The target, a bacterial DUF86 domain-containing protein: MLDKERIQERLKTILRERSLLTDFVGISFEEFNNDKNIHEYYGTLHHLQIALQAVLDISQHITSQLLLGRYKKNREVFPLLAKKKIITKEISNKMEKAIGARNIFVHQYEDVDPKEIYNIIQNNLSDFDEFVSQIDKFLQRSS

The starting binder, a nanobody: DVQLQASGGGSVQAGGSLRLSCVASQNIDSINIIGWYRQVPGSQRERVALITGNLTDFAGSVEGRFTISRDNAKNSIYLQMNNLKPEDSAVYYCRAVGLLPYWGQGTQVTVSS

Predicted structure:
């Protein structure tokens, strides 16, 4: 049985963390990657990690409770959700890529390419918004 | 280019209520996330509330006291603030979170003991 209340708390976590990244939209890469802003940069990694973990937690919970299939790597949950039309194939592909990048965040900042983080912030924050919307709609039709 | 303007601030005694308005320059249905923020001079802005679709999220310090409502016909979001405390005194701002950061003028809320 789906724990809808727990899923909704995870959705709120995504919204909170994603909203904090909006402050970095529209700045130049030179400013983003400036040594004077190093603590802010690590903050963006942390916010992305928390948001992506919440995406993963929701997806794993749904997959497990609805018996959608087996997977070996965490990112493989998203195709299972897409196959059942819980999320679109487009969002599934984007989240697979994002979760792959999240694994790099587990290492020291030296392993992370700042340009990849910058590009996610400038171009891909709406993917979180769409994931939240699709999961919320799924919860409503599952009542 | 969506611009959001906060208004409705004022002075109130502790325990009182105020309702702030956030009016959009264009169709509010196209805005994915609306945020309310507040700032005390000398401090960074803090998030007060977020709304998207049917989901709302509040900072712990205001949870249970503040609510949000949406009026799409007026392109408006309202922040209802009840049981106000002196620490709620700040300039309040609203913005569309999914767009470039626009802060506008804000609206002053002052809560006296």
């Amino acid at each position: 049985m789906l724990d809808k209340e727990r899923i909704q708390e995870r959705l709120k976590t995504i919204l909170r963390e994603r909203s904090l990244l909006t402050d970095f939209v529209g700045i130049s890469f030179e400013e983003f990657n400036n040594d004077k802003n190093i603590h802010e940069y690590y903050g963006t990694l942390h916010h992305l990690q928390i948001a992506l973990q919440a995406v993963l937690d929701i997806s794993q919970h749904i997959t497990s409770q609805l018996l959608l299939g087996r997977y070996k790597k965490n990112r493989e949950v998203f195709p299972l959700l897409a196959k059942k039309k819980i999320i679109t194939k487009e969002i599934s592909n984007k989240m697979e890529k994002a979760i792959g990048a999240r694994n790099i965040f587990v290492h020291q900042y030296e392993d992370v390419d700042p340009k990849e983080i910058y590009n996610i912030i400038q171009n891909n924050l709406s993917d979180f918004d769409e994931f939240v919307s699709q999961i919320d709609k799924f919860l409503q039709r599952s009542s | 280019d969506v611009q959001l303007q906060a208004s409705g601030g004022g002075s109130v005694q502790a325990g009182g209520s105020l309702r702030l308005s956030c009016v959009a320059s264009q169709n509010i249905d196209s805005i994915n996330i609306i945020g309310w923020y507040r700032q005390v001079p000398g401090s960074q802005r803090e998030r007060v509330a977020l709304i998207t679709g049917n989901l709302t999220d509040f900072a712990g310090s205001v949870e249970g006291r503040f609510t949000i409502s949406r009026d799409n016909a007026k392109n408006s979001i309202y922040l209802q603030m009840n049981n106000l405390k002196p620490e709620d005194s700040a300039v309040y701002y609203c913005r569309a979170v999914g767009l470039l950061p626009y802060w506008g003028q804000g609206t002053q809320v002052t809560v006296s003991s």

The site is a mostly helical surface of the target, formed by one stretch from Leu11 to Val25 and another around Asp129 to Gln140. Residues are numbered sequentially along each chain, without an antibody numbering scheme, and every edit is to the binder. All structures and outcomes here come from a computational model, so they are plausible predictions that no experiment has checked.

In CDR1, Ile33 rests against the target's Leu15 and Asp129, while Thr56 in CDR2 grazes the target's Lys12. What follows from changing isoleucine 33 to glutamine and threonine 56 to serine?

Prediction: The candidate is far less likely to bind than the starting design, by the model, and has no reliable placement. A polar amide may be a poor partner for the target's Leu15, though this pair of edits does not isolate that effect.

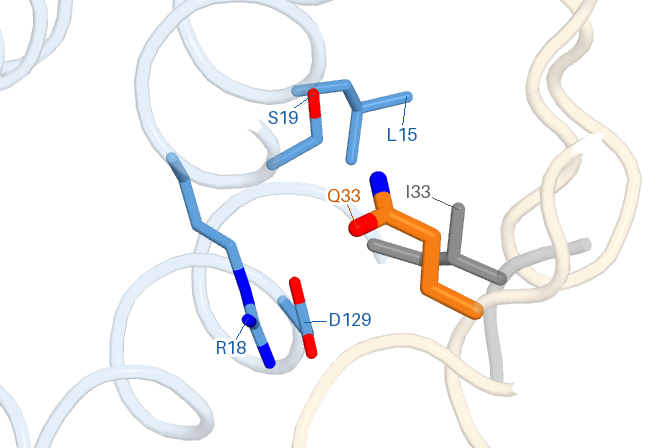
Isoleucine 33 (gray) to glutamine (orange), with the target's Leu15, Arg18, Ser19 and Asp129 in blue. These views use one predicted model apiece and draw its polar contacts as dashes; the text goes by what most predictions agree on, which may be fewer bonds.

Pro101 in CDR3 only brushes the target's Thr22 and Val25. How does proline 101 to aspartate fare?

Prediction: Predicted affinity is much lower, and the binding arrangement is uncertain. The edit removes a ring that restrains the backbone and puts negative charge near the target's Asp23, either of which could hurt.

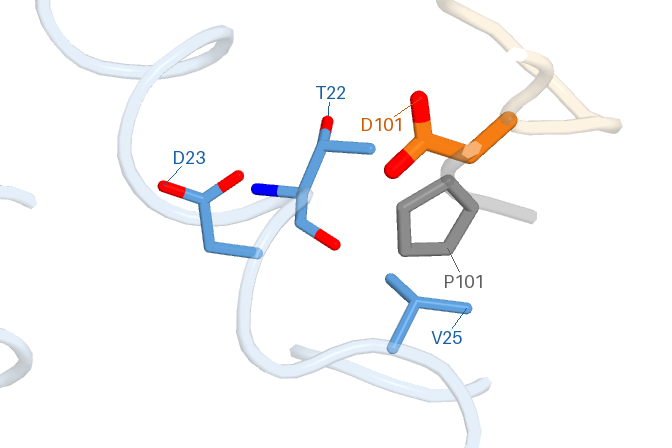
Proline 101 to aspartate, overlaid on the earlier pose, with the target's Thr22, Asp23 and Val25.

Asn32 in CDR1 lightly touches the target's Asp129, and Leu50 in CDR2 lies against the target's Leu15 and Ser19. What about asparagine 32 to tyrosine together with leucine 50 to histidine?

Prediction: The pair comes out far behind in the prediction, with no dependable contacts to inspect. Histidine may be too polar to cover the target's Leu15, but the bulky tyrosine could also be responsible.

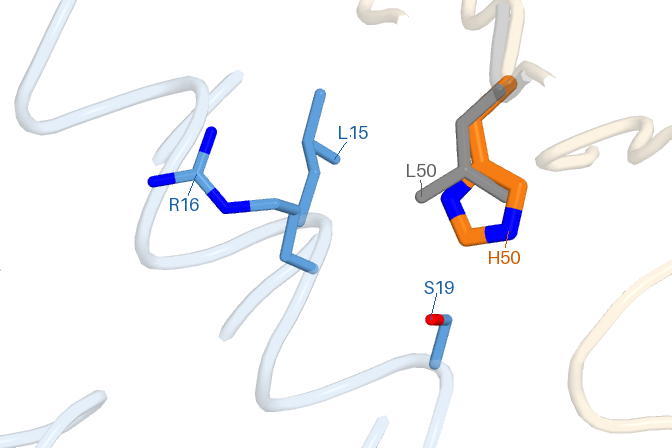
Leucine 50 to histidine, overlaid on the earlier pose, with the target's Leu15, Arg16 and Ser19.

Leu55 in CDR2 meets the target's Leu11 and Leu15. What does leucine 55 to tyrosine do?

Prediction: It is expected to reduce affinity sharply, and the model cannot place the binder with confidence. A large ring with a hydroxyl probably fits this patch of leucines less well than a compact aliphatic side chain.

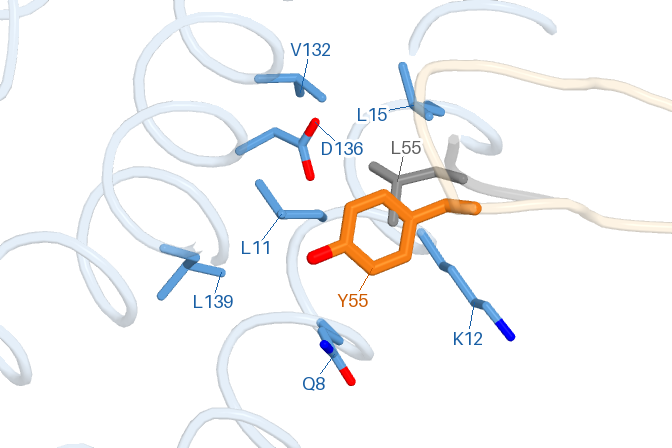
Leucine 55 to tyrosine, with the target's Leu11, Lys12, Leu15 and Asp136.

In CDR2, Asn54 skims the target's Asp136 and Gln140, while Asp57 lies against the target's Lys12 and forms a salt bridge with its Arg16. How do asparagine 54 to leucine and aspartate 57 to glutamate fare together?

Prediction: They are predicted to be very damaging, and no trustworthy complex emerges. Leucine's side chain cannot hydrogen bond to polar neighbors, and glutamate keeps the charge but may reach too far for the salt bridge. Their effects cannot be separated here.

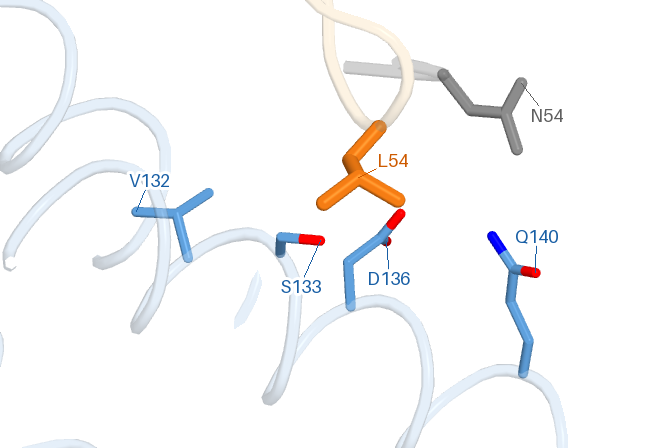
Asparagine 54 to leucine, overlaid on the earlier pose, with the target's Val132, Ser133, Asp136 and Gln140.

What happens with the single edit isoleucine 33 to serine, at the CDR1 contact with the target's Leu15 and Asp129?

Prediction: Predicted affinity falls steeply, leaving the pose in doubt. Serine is small and polar, so the result suggests that this position needs nonpolar bulk against the target's Leu15.

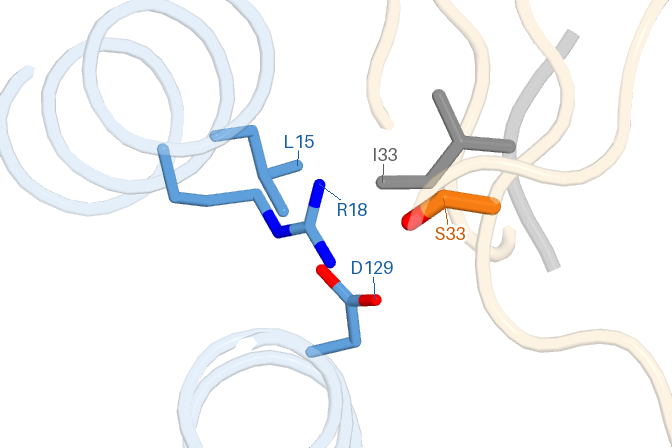
Isoleucine 33 to serine, with the target's Leu15, Arg18 and Asp129.

The binder's Leu50 covers the target's Leu15 and Ser19. What is the effect of leucine 50 to tyrosine alone?

Prediction: By the model, this candidate is much less likely to bind, and its position on the target is unresolved. Both candidates with a ring here fare badly, which is consistent with a space suited to leucine, although only this one isolates the position.

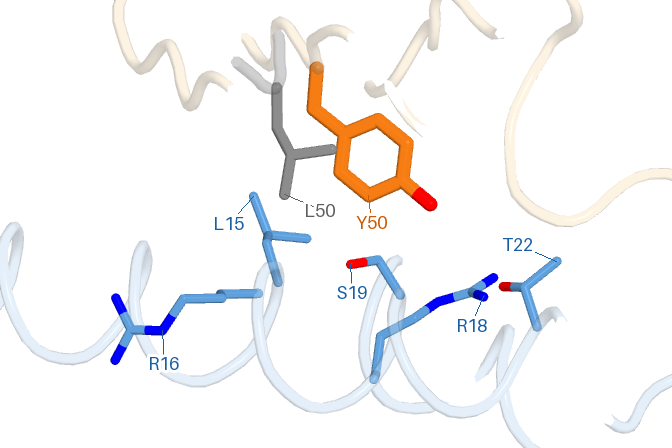
Leucine 50 to tyrosine, with the target's Leu15, Arg16, Arg18, Ser19 and Thr22.

The binder's Pro101 sits just within reach of the target's Thr22 and Val25. What comes of proline 101 to glycine?

Prediction: The edit is predicted to be highly damaging and yields no convincing pose. Glycine is uncharged, so repulsion cannot explain both results at this position. Loss of proline's hold on the shape of CDR3 is a likelier common cause.

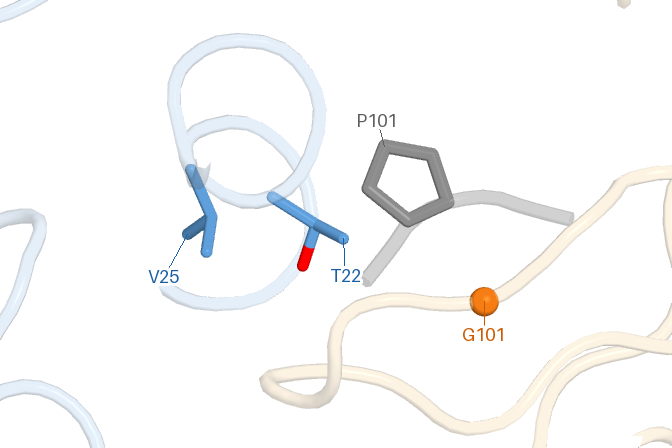
Proline 101 to glycine, with the target's Thr22 and Val25.

Isoleucine 33 to leucine moves a branch in the side chain that meets the target's Leu15 and Asp129. How does it compare with the starting design?

Prediction: It comes out behind in the prediction, so the starting design remains the best design so far. Leu33 keeps both contacts and adds the target's Arg18. The binder's Val97 gains a backbone hydrogen bond to that arginine and packing against the target's Thr22. These added contacts do not explain the decline.

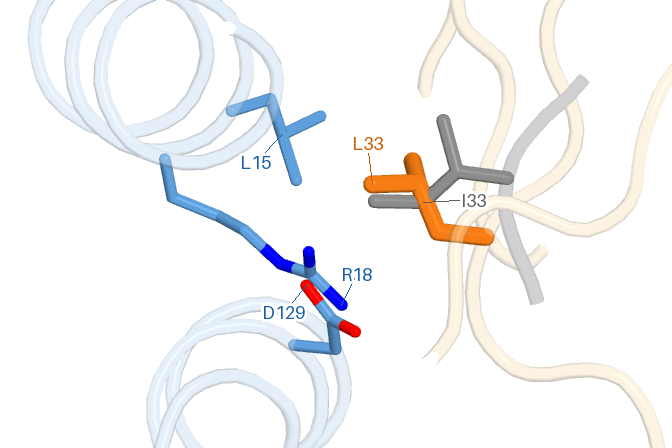
Isoleucine 33 to leucine, with the target's Leu15, Arg18 and Asp129.

Leucine 55 to isoleucine moves a branch in the CDR2 side chain that meets the target's Leu11 and Leu15. How does it compare?

Prediction: Predicted affinity is higher, and the edit is carried forward. Ile55 lies against the target's Leu11, Lys12 and Asp136. The binder's Asn54 gains backbone and side-chain hydrogen bonds to that aspartate, and its Val97 settles against the target's Thr22. Unlike tyrosine, isoleucine stays compact and aliphatic, and its shape may seat CDR2 more closely.

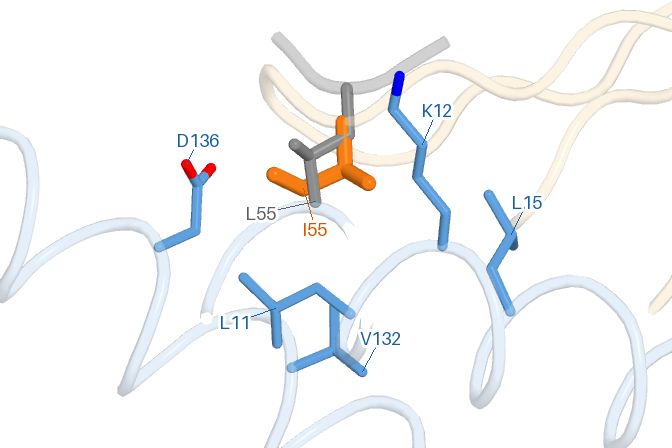
Leucine 55 to isoleucine, with the target's Leu11, Lys12, Leu15, Val132 and Asp136.

Val97 in CDR3 now rests on the target's Ser19 and Thr22. What does valine 97 to phenylalanine do?

Prediction: This candidate falls far behind the best design so far in the prediction. Phe97 touches the same residues, while the binder's Ile31 loses contact with the target's Ser133. The ring may shift the binder without finding any new partner.

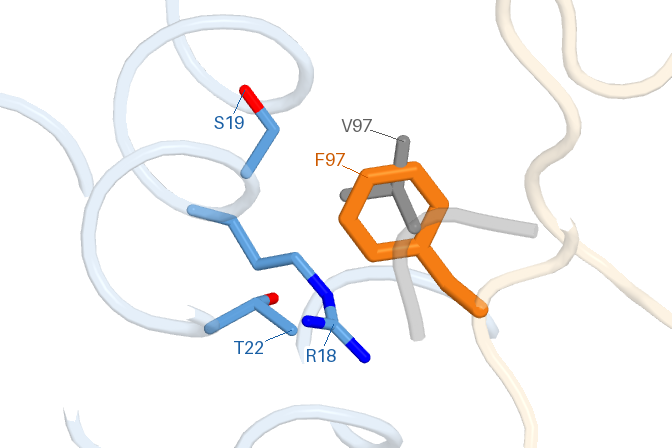
Valine 97 to phenylalanine, with the target's Arg18, Ser19 and Thr22.

Thr52 in CDR2 contacts the target's Leu15. What follows from threonine 52 to leucine?

Prediction: The edit is expected to enhance affinity and is kept. Leu52 reaches the target's Asp129, Val132 and Ser133 as well as Leu15, and the binder's Asn54 gains a hydrogen bond to the target's Gln140. The longer nonpolar side chain probably fills space between the helices, outweighing the contacts that the binder's Ile31 loses with the target's Asp129, Glu130 and Ser133.

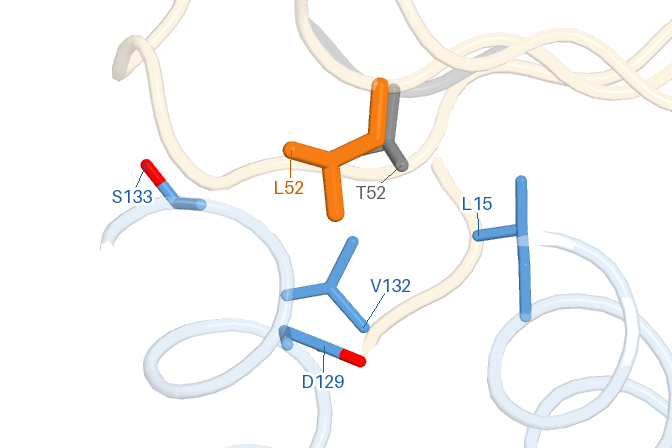
Threonine 52 to leucine, with the target's Leu15, Asp129, Val132 and Ser133.

In CDR3, Gly98 grazes the target's Arg18 and Thr22, and Leu99 has no lasting partner on the target. What about glycine 98 to threonine with leucine 99 to glutamine?

Prediction: The candidate is more likely to bind, by the model, and both edits carry forward. Thr98 makes a backbone hydrogen bond to the target's Arg18, and Gln99 hydrogen bonds to the target's Ser126. The binder's Asn32 gains a hydrogen bond to the target's Asp129, while the binder's Arg95 gains contact with the target's Thr22 and a salt bridge to its Asp23. A firmer, more polar loop may suit this edge of the site, but neither edit can be credited alone.

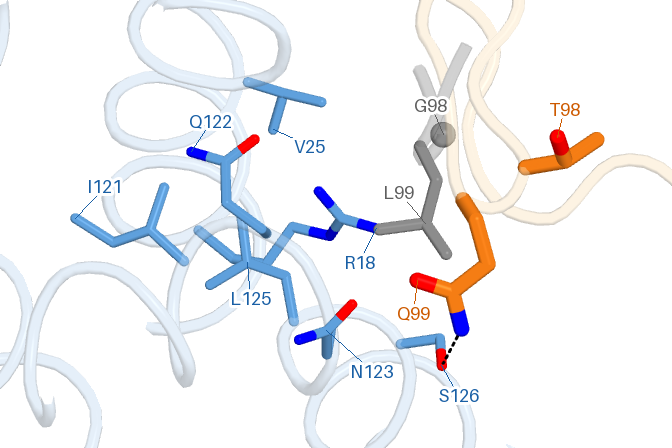
Glycine 98 to threonine and leucine 99 to glutamine, with the target's Arg18, Val25, Leu125 and Ser126.

In the best design so far, Ile33 contacts the target's Leu15, Arg18 and Asp129. How does isoleucine 33 to leucine fare here?

Prediction: This time it comes out ahead in the prediction and is retained. Leu33 sits against the target's Leu15 and Ser19, and the binder's Ile31 returns to the target's Asp129, Glu130 and Ser133. In exchange, the binder's Asn32 lets go of the target's Asp129, and Leu52 of the target's Val132. Since the same edit hurt the starting design, the intervening CDR2 and CDR3 edits probably alter which shape fits.

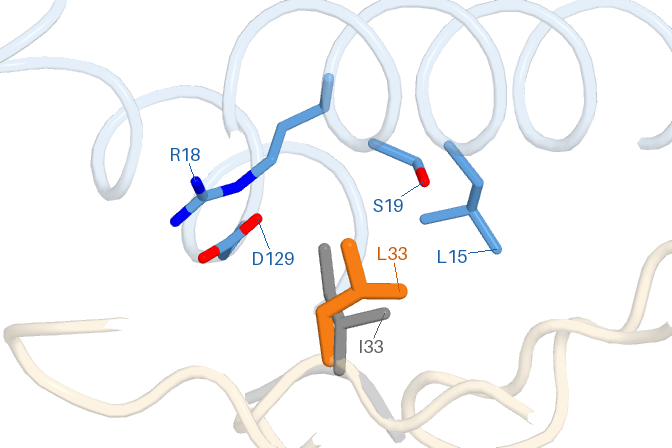
Isoleucine 33 to leucine, with the target's Leu15, Arg18, Ser19 and Asp129.

Ile31 in CDR1 lies across the target's Asp129, Glu130 and Ser133. What is the effect of isoleucine 31 to asparagine?

Prediction: The edit is predicted to be tolerated, with about the same affinity, and is not carried forward. Asn31 keeps only the target's Ser133 as a partner but adds a hydrogen bond to it, which may offset the lost packing.

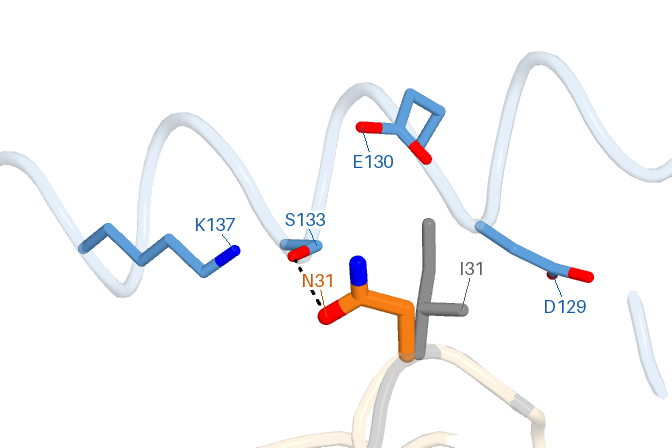
Isoleucine 31 to asparagine, with the target's Asp129, Glu130, Ser133 and Lys137.

The best design overall carries isoleucine 33 to leucine, threonine 52 to leucine, leucine 55 to isoleucine, glycine 98 to threonine and leucine 99 to glutamine. It comes out far ahead of the start in the prediction, with a confidently modelled interface.

Its sequence: DVQLQASGGGSVQAGGSLRLSCVASQNIDSINLIGWYRQVPGSQRERVALILGNITDFAGSVEGRFTISRDNAKNSIYLQMNNLKPEDSAVYYCRAVTQLPYWGQGTQVTVSS

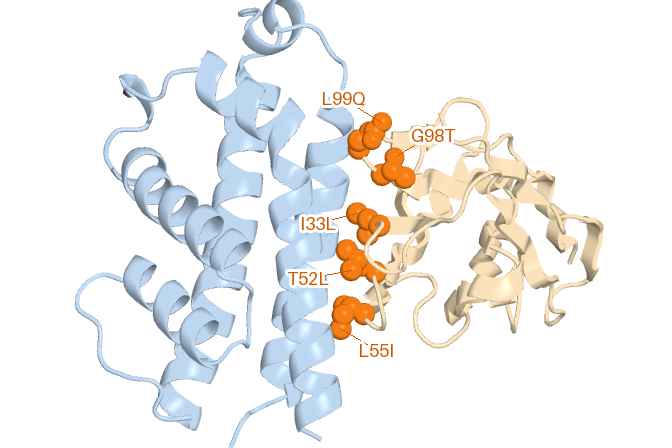
The final complex, with the target pale blue, the binder pale orange and the side chains that differ from the start as orange spheres.

Against this target, the predictions favor aliphatic side chains gathered around its Leu15: leucines at binder positions 50 and 52, isoleucine at 55 and, once the other edits are present, leucine at 33. Polar contacts surround this core, with the binder's Asn54, Asp57, Arg95 and framework Tyr37 meeting the target's Asp136, Arg16, Asp23 and Ser19 respectively, though none is tested alone. In CDR3, the model prefers compact Val97 and rigid Pro101 beside the target's Thr22, along with the polar pair Thr98 and Gln99. Binder position 31 accepts either isoleucine or asparagine.

The predictions argue against polar side chains at binder position 33, aromatic rings at 50, 55 and 97, and replacing Pro101, however slight its contacts first appear.